Side-chain substitutions in a nanobody against a bacterial DUF2283 protein

The target is a bacterial protein containing a DUF2283 domain. Its site consists of strands and loops that mix acidic residues with small polar and hydrophobic ones.

Target sequence: MKISYDAEVDALSITFRETTVTTQHLAEGIAADYDAEGQLAGIEILDAVKRFGGQETLRQVIIEGIGLSVTNENMTNVEKTTA

Starting nanobody: QVQLVESGGGSVQAGGSLRLSCAASGNISSIKYMGWFRQAPGKEREGVAALKTSNGIAYYADSVKGRFTVSLDNAKNTVYLQMNSLKPEDTALYYCAAFVRPLAPSSLYPELVKYWGQGTQVTVSA

The two are predicted to dock like this:
């Protein structure tokens, strides 16, 4: 999974898999990319910092519960693992 | 520093096909994505299709899925739009577009386009 931010155009993207996609607009400035099987391959957000009300959301990334069986990744809302 | 020249527009009856071409010149090494937008009278410019120049991965608007194909000839720096099963709703001025930003995978937003062509008219009659 790749998370990318373009500060010049204020665009945030999340790419789950790089493949040929059909893009659907979900709302103004928010789009989803679907592969040939209809599975989600990406999400794109224009005016990202503007929508968030500032850059605070981009200063820290907290990752919880993804691919994990074992560890706490940060100090906030972290699920303890027992593996 | 990039010039885009479209060709291949014209008139066709519904169900027909057209192939658009867009030749890029100038600082073409900076181009990361190339594609097509269109604008019908009284409507906003909307994305149609684009591809990533490094690997050919393509992005399509839902309205053209299965009917249009975007492709690239790297040797000629030319992007094509093959338009099949054309509908009157496809009638528009079609613009070639180039993106120079490596972090903008949604090639279908006009806000992300750096260079525009002058457009080529496609007219589909019922």
């Amino acid at each position: 999974m790749k998370i990318s931010y373009d500060a010049e155009v204020d665009a945030l993207s999340i790419t789950f898999r790089e493949t040929t996609v059909t893009t659907q607009h979900l709302a103004e400035g928010i789009a989803a990319d679907y592969d040939a099987e209809g599975q989600l391959a990406g999400i794109e957000i224009l005016d990202a910092v503007k929508r968030f009300g500032g850059q605070e959301t981009l200063r820290q990334v907290i990752i919880e519960g993804i691919g994990l069986s074992v560890t706490n990744e940060n100090m906030t809302n972290v699920e303890k693992t027992t593996a | 520093q990039v010039q885009l020249v479209e060709s291949g527009g014209g008139s066709v009856q519904a169900g027909g096909s057209l192939r658009l071409s867009c030749a890029a010149s100038g600082n073409i090494s900076s181009i990361k994505y190339m594609g097509w937008f269109r604008q019908a009278p009284g409507k906003e410019r909307e994305g149609v299709a684009a591809l990533k120049t490094s690997n050919g991965i393509a992005y399509y608007a839902d309205s053209v899925k299965g009917r249009f194909t975007v492709s690239l000839d790297n040797a000629k720096n030319t992007v094509y739009l093959q338009m099949n099963s054309l509908k009157p709703e496809d009638t528009a001025l079609y613009y070639c577009a180039a993106f120079v930003r490596p972090l903008a995978p949604s090639s279908l937003y006009p806000e992300l386009v750096k260079y525009w062509g002058q457009g080529t008219q496609v007219t589909v009659s019922a």

Numbering runs sequentially along each chain, not by an antibody scheme. The nanobody's CDR2 and neighboring framework follow target residues Glu18 to Gln24, while CDR3 reaches from target Asp6 across to Leu46. All structures, and all verdicts on whether binding rises, falls or holds, are computed rather than measured. Each candidate is built on and compared with the template, the best design so far.

Candidate R101K+P105N, scored against the target, shows a predicted loss in affinity. In the template's CDR3, Arg101 forms salt bridges with target Asp6 and Glu8, and Pro105 rests on target Ser13. The candidate has no reliable pose. Lysine keeps the charge and asparagine may loosen the loop, but their effects cannot be separated.

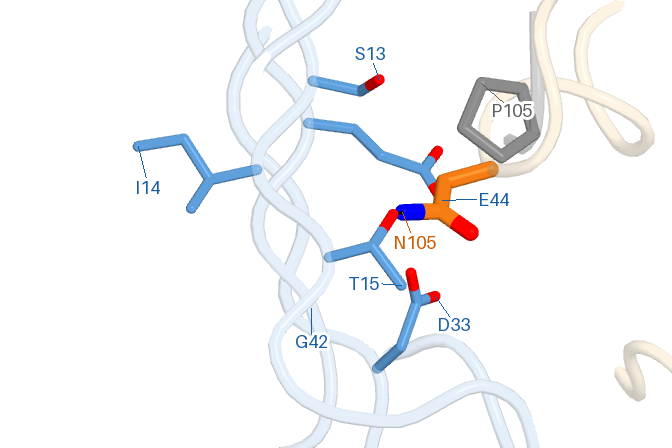
P105N near target Ser13, Thr15, Asp33 and Glu44, with the old side chain gray, the new one orange and target residues blue. In every panel, a dashed line is a polar contact in that particular model; the text follows the consensus of the predictions, so the two can differ.

With K52L, the binder is predicted to hold the target less firmly. Lys52 in CDR2 pairs with target Glu18, and with leucine no dependable pose emerges. A hydrophobic side chain may be poorly suited to a place beside this carboxylate.

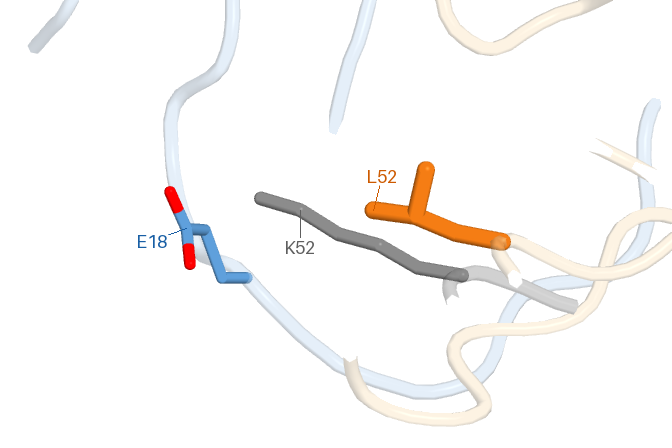
K52L beside target Glu18.

For binding to the target, Y109F is predicted to be beneficial. Tyr109 in CDR3 lies against target His25, Gly29, Ala31 and Leu46 and hydrogen bonds to the backbone of Ile30 and Ala31. Phenylalanine gives up those bonds but keeps the packing and extends it to Ile30 and Glu44, while binder Tyr59 gains contact with target Asp33. The ring probably settles better into this partly hydrophobic patch without a hydroxyl. Y109F enters the template.

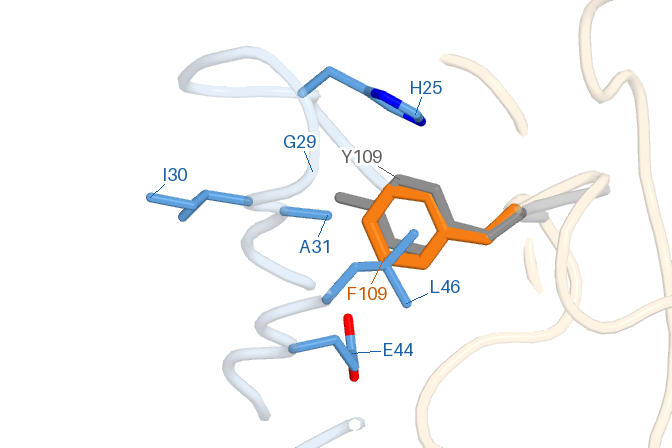
Y109F among target His25, Gly29, Ile30, Ala31, Glu44 and Leu46.

Modelled binding after N55D+R101Y moves sharply downward. Asn55 in CDR2 only grazes target Glu18, while Arg101 has its salt bridges and now also touches target Val9. The candidate cannot be placed with confidence. Aspartate may be repelled by Glu18, though the pair does not reveal which substitution is responsible.

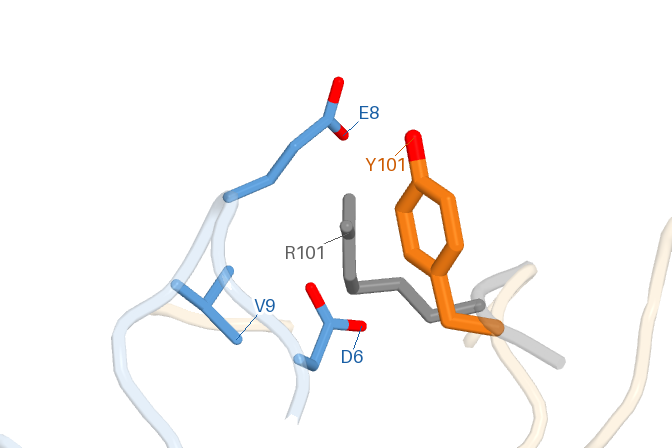
R101Y overlaid on the template's pose, near target Asp6, Glu8 and Val9.

Candidate R101L+L112P shows a large predicted loss in affinity. Both positions are in CDR3, where Arg101 engages the target's acidic residues and Leu112 covers target Val9 and Leu46. No trustworthy pose remains. Proline could remove hydrophobic cover and distort the backbone, but the leucine at 101 may contribute too.

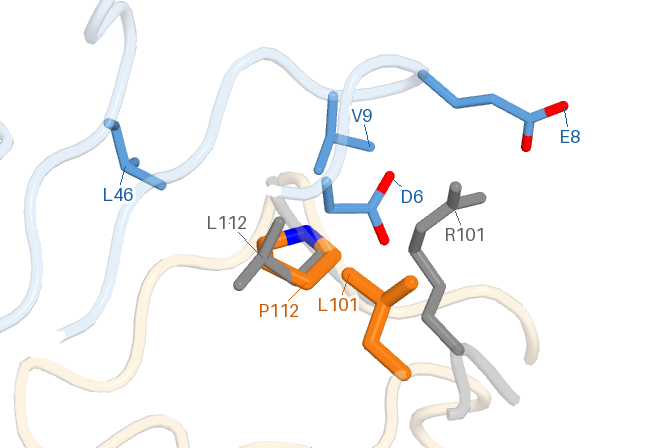
R101L+L112P overlaid on the template's pose, near target Asp6, Glu8, Val9 and Leu46.

With N55K+E111I, the binder is expected to hold the target much less firmly. Asn55 sits at the edge of target Glu18, and Glu111 in CDR3 leans on target Leu46. Lysine near an acid and isoleucine near a leucine both look reasonable, yet the candidate's pose is uncertain and the contacts offer no explanation.

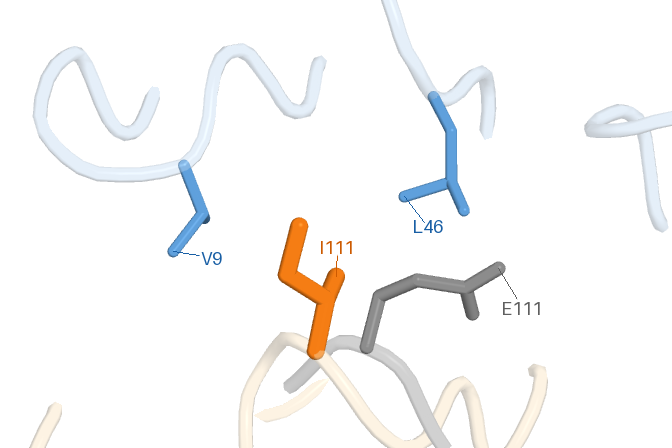
E111I near target Val9 and Leu46.

For binding, E111W is predicted to be strongly detrimental. It replaces the glutamate that touches target Leu46 with a bulky ring, and no convincing pose results. Despite its hydrophobic neighbor, this position may need a flexible, polar side chain that can face solvent.

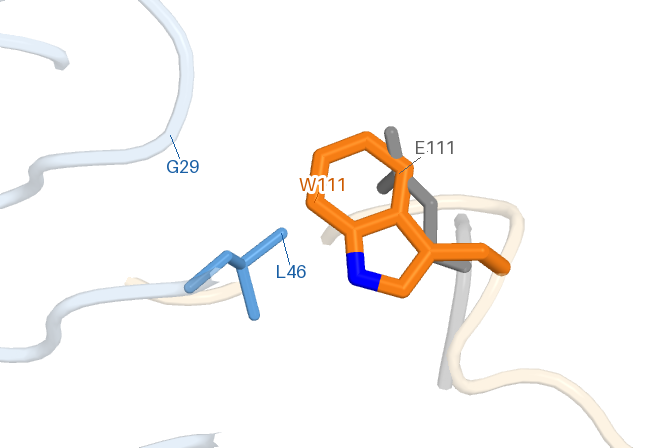
E111W overlaid on the template's pose, near target Gly29 and Leu46.

After I57D, computed binding falls steeply. Ile57 in CDR2 lies against target Glu18 and Thr19, whereas the aspartate candidate finds no reliable pose. The likely costs are lost nonpolar surface and a negative charge next to Glu18.

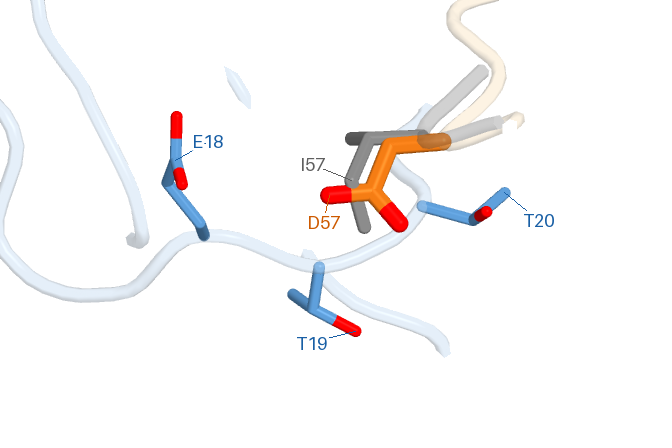
I57D overlaid on the template's pose, near target Glu18, Thr19 and Thr20.

Candidate G56S shows essentially no change in predicted affinity. Neither glycine nor serine at this CDR2 position makes steady contact with the target, which may be why the swap is tolerated. The template keeps Gly56.

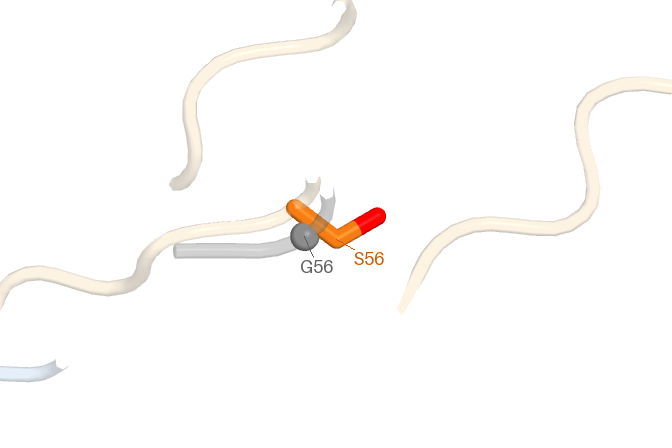
G56S, with no target residue close enough to be drawn.

With A58T+F109Y, the binder's predicted hold is much weaker. Ala58 in CDR2 hydrogen bonds through its backbone to target Thr20 and Val21, and Phe109 occupies the patch around target Ile30. The new pose is unreliable. Position 109 returns to a residue that already ranked lower, and branched threonine might also disturb the backbone pairing, though it is not tested alone.

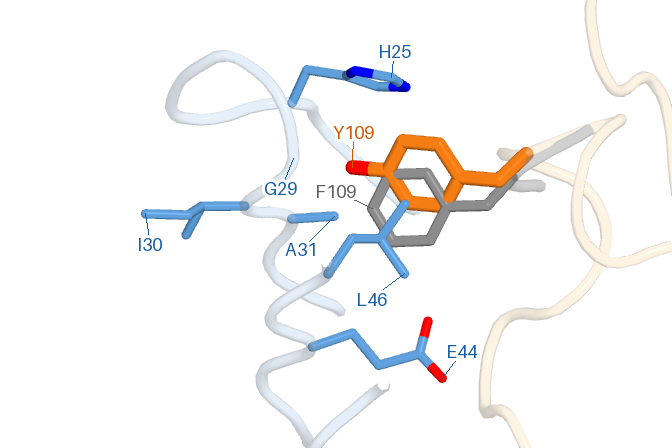
F109Y among target His25, Gly29, Ile30, Ala31, Glu44 and Leu46.

For binding, G56S+R101Y is predicted to be strongly beneficial. Ser56 just brushes target Thr20. Tyr101 gives up arginine's salt bridges and its contact with target Asp6 but still lies on Glu8 and Val9, and binder Leu103 gains a backbone hydrogen bond to Asp6. Ring packing and backbone bonding may outweigh ion pairs, which water readily weakens.

G56S alone was neutral, which hints at a role for the tyrosine, but R101Y fared badly alongside N55D, so the gain belongs to this combination. Both substitutions enter the template.

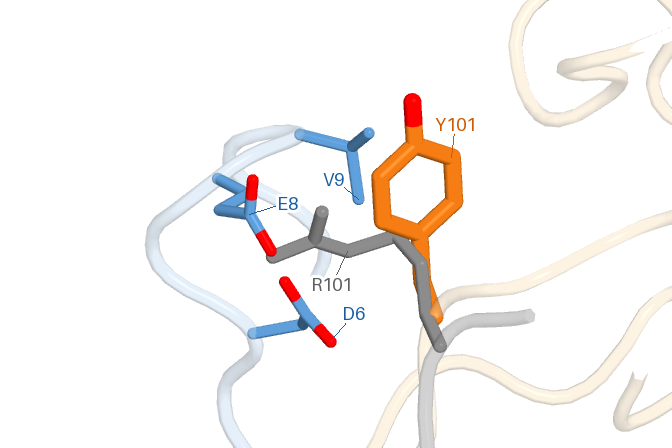
R101Y beside target Asp6, Glu8 and Val9.

Modelled binding after I57S moves far downward. Isoleucine's packing against target Glu18 and Thr19 gives way to an uncertain pose. Serine is uncharged, so repulsion cannot explain every loss here, and the position probably needs isoleucine's nonpolar shape.

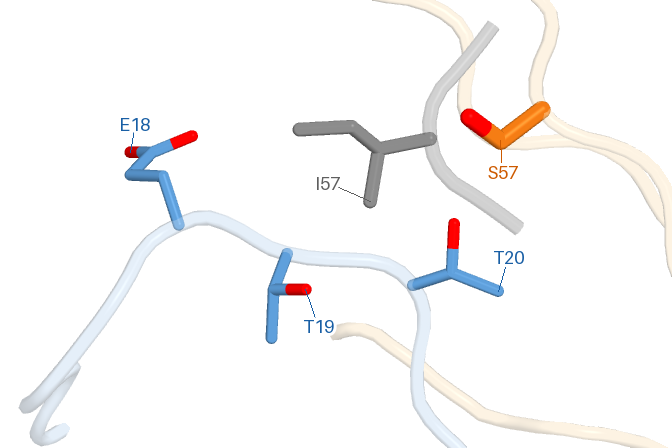
I57S near target Glu18, Thr19 and Thr20.

Candidate I57Y+Y101K shows a large predicted loss in affinity. Tyr57 still touches target Glu18 and Thr19, and Lys101 trades packing on Glu8 and Val9 for salt bridges with Asp6 and Glu8. Binder Asn55 gains a hydrogen bond to Glu18, and binder Leu103 and Ser106 pick up contacts with target Ser4 and Glu44, respectively.

However, Leu103 loses its backbone bond to Asp6, binder Pro105 leaves target Ser13, and binder Ser107 loses its hydrogen bond to Glu44. Restored salt bridges apparently cannot offset the rearranged CDR3, although either substitution could be the cause.

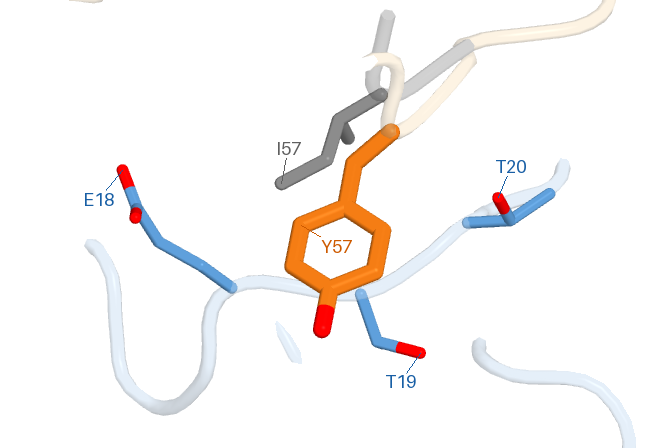
I57Y near target Glu18, Thr19 and Thr20.

With K52N, the binder is predicted to hold the target about as firmly. The salt bridge to target Glu18 disappears, and asparagine makes no lasting contact. That bridge therefore seems dispensable, and the earlier loss with leucine more likely reflects its hydrophobicity or shape. The template keeps Lys52.

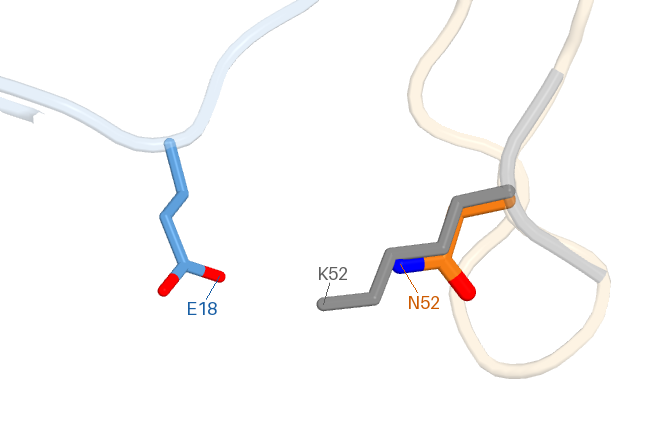
K52N beside target Glu18.

For binding, F109K is predicted to be highly detrimental. Phe109 sits against target His25, Gly29, Ile30, Ala31 and Leu46, and lysine yields no dependable pose. A flexible, charged chain is presumably a poor substitute for a flat ring in this patch.

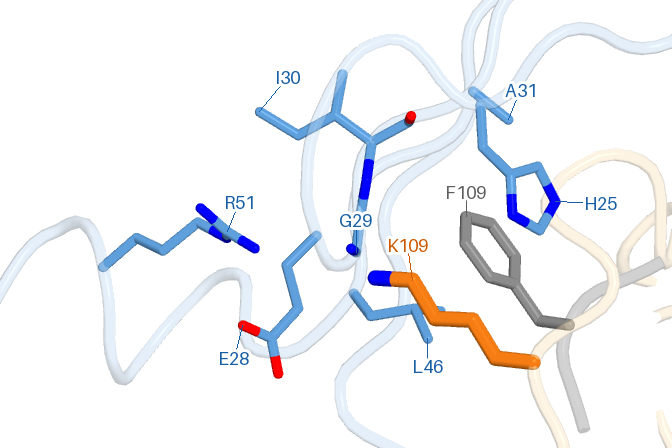
F109K overlaid on the template's pose, near target His25, Gly29, Ile30, Ala31 and Leu46.

After I57L+Y59L, computed binding drops sharply. Leu57 keeps isoleucine's contacts with target Glu18 and Thr19. Leu59, also in CDR2, still touches target Val21 but no longer reaches Asp33 as tyrosine did, and binder Ser107 loses its hydrogen bond and packing with target Glu44. The ring at 59 may support that neighboring network, but the change of branching at 57 could matter too.

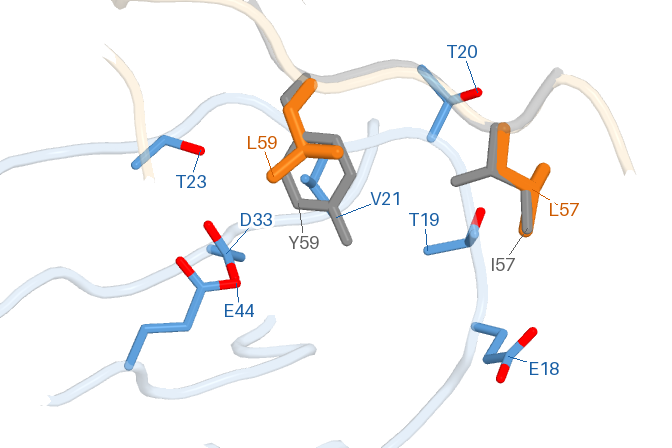
I57L+Y59L near target Glu18, Thr19, Val21, Asp33 and Glu44.

Candidate S107E shows a large predicted loss in affinity. Ser107 in CDR3 hydrogen bonds to target Asp33 and Glu44 and, through its backbone, to His25. With glutamate there is no reliable pose, plausibly because a longer, negative side chain is crowded between the target's carboxylates.

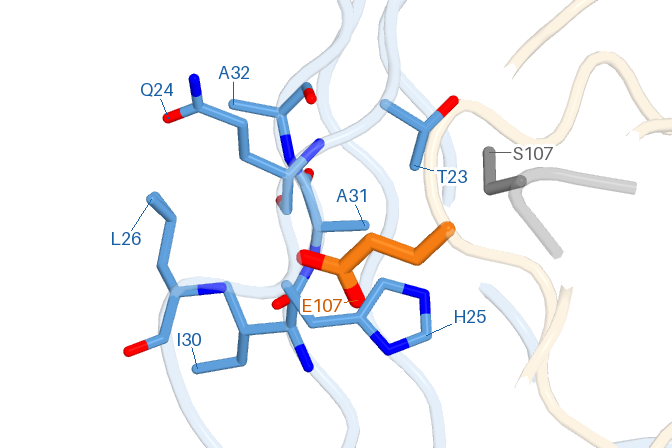
S107E overlaid on the template's pose, near target Thr23, His25, Ile30 and Ala31.

The best design overall carries G56S+R101Y+Y109F. It is predicted to bind far better than the starting nanobody, and its interface is modelled with confidence.

Final nanobody: QVQLVESGGGSVQAGGSLRLSCAASGNISSIKYMGWFRQAPGKEREGVAALKTSNSIAYYADSVKGRFTVSLDNAKNTVYLQMNSLKPEDTALYYCAAFVYPLAPSSLFPELVKYWGQGTQVTVSA

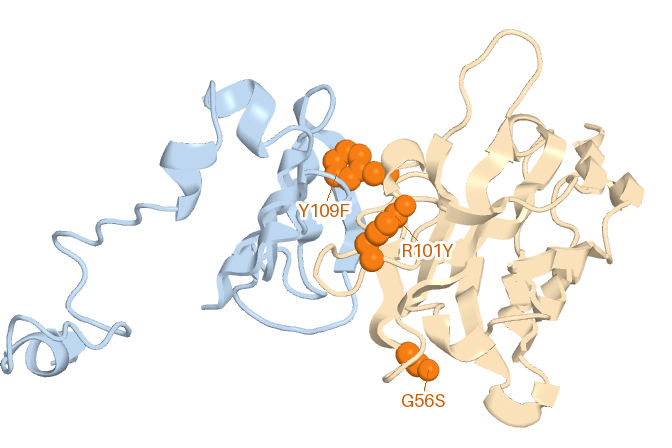
The whole final complex, with the target pale blue, the binder pale orange and the side chains that differ from the start as orange spheres.

Against this target, the predictions favor close packing and backbone hydrogen bonds over charge matching alone. Binder Ala58 and Tyr60 pair with the backbone of the target strand at Val21 and Thr23, flanked by isoleucine at 57 and tyrosine at 59. In CDR3, the favored design has phenylalanine at 109 on the patch around target Ile30, a small hydroxyl at 107 between target Asp33 and Glu44, and leucine at 112 over target Val9 and Leu46. Tyrosine at 101, together with Ser56, is favored with its ring on target Glu8 and Val9 and the Leu103 backbone bonded to target Asp6.

Binder position 52 tolerates lysine or asparagine, and 56 glycine or serine. The predictions argue against leucine at 52, aspartate or serine at 57, glutamate at 107, a hydroxyl or positive charge at 109, and tryptophan in place of Glu111.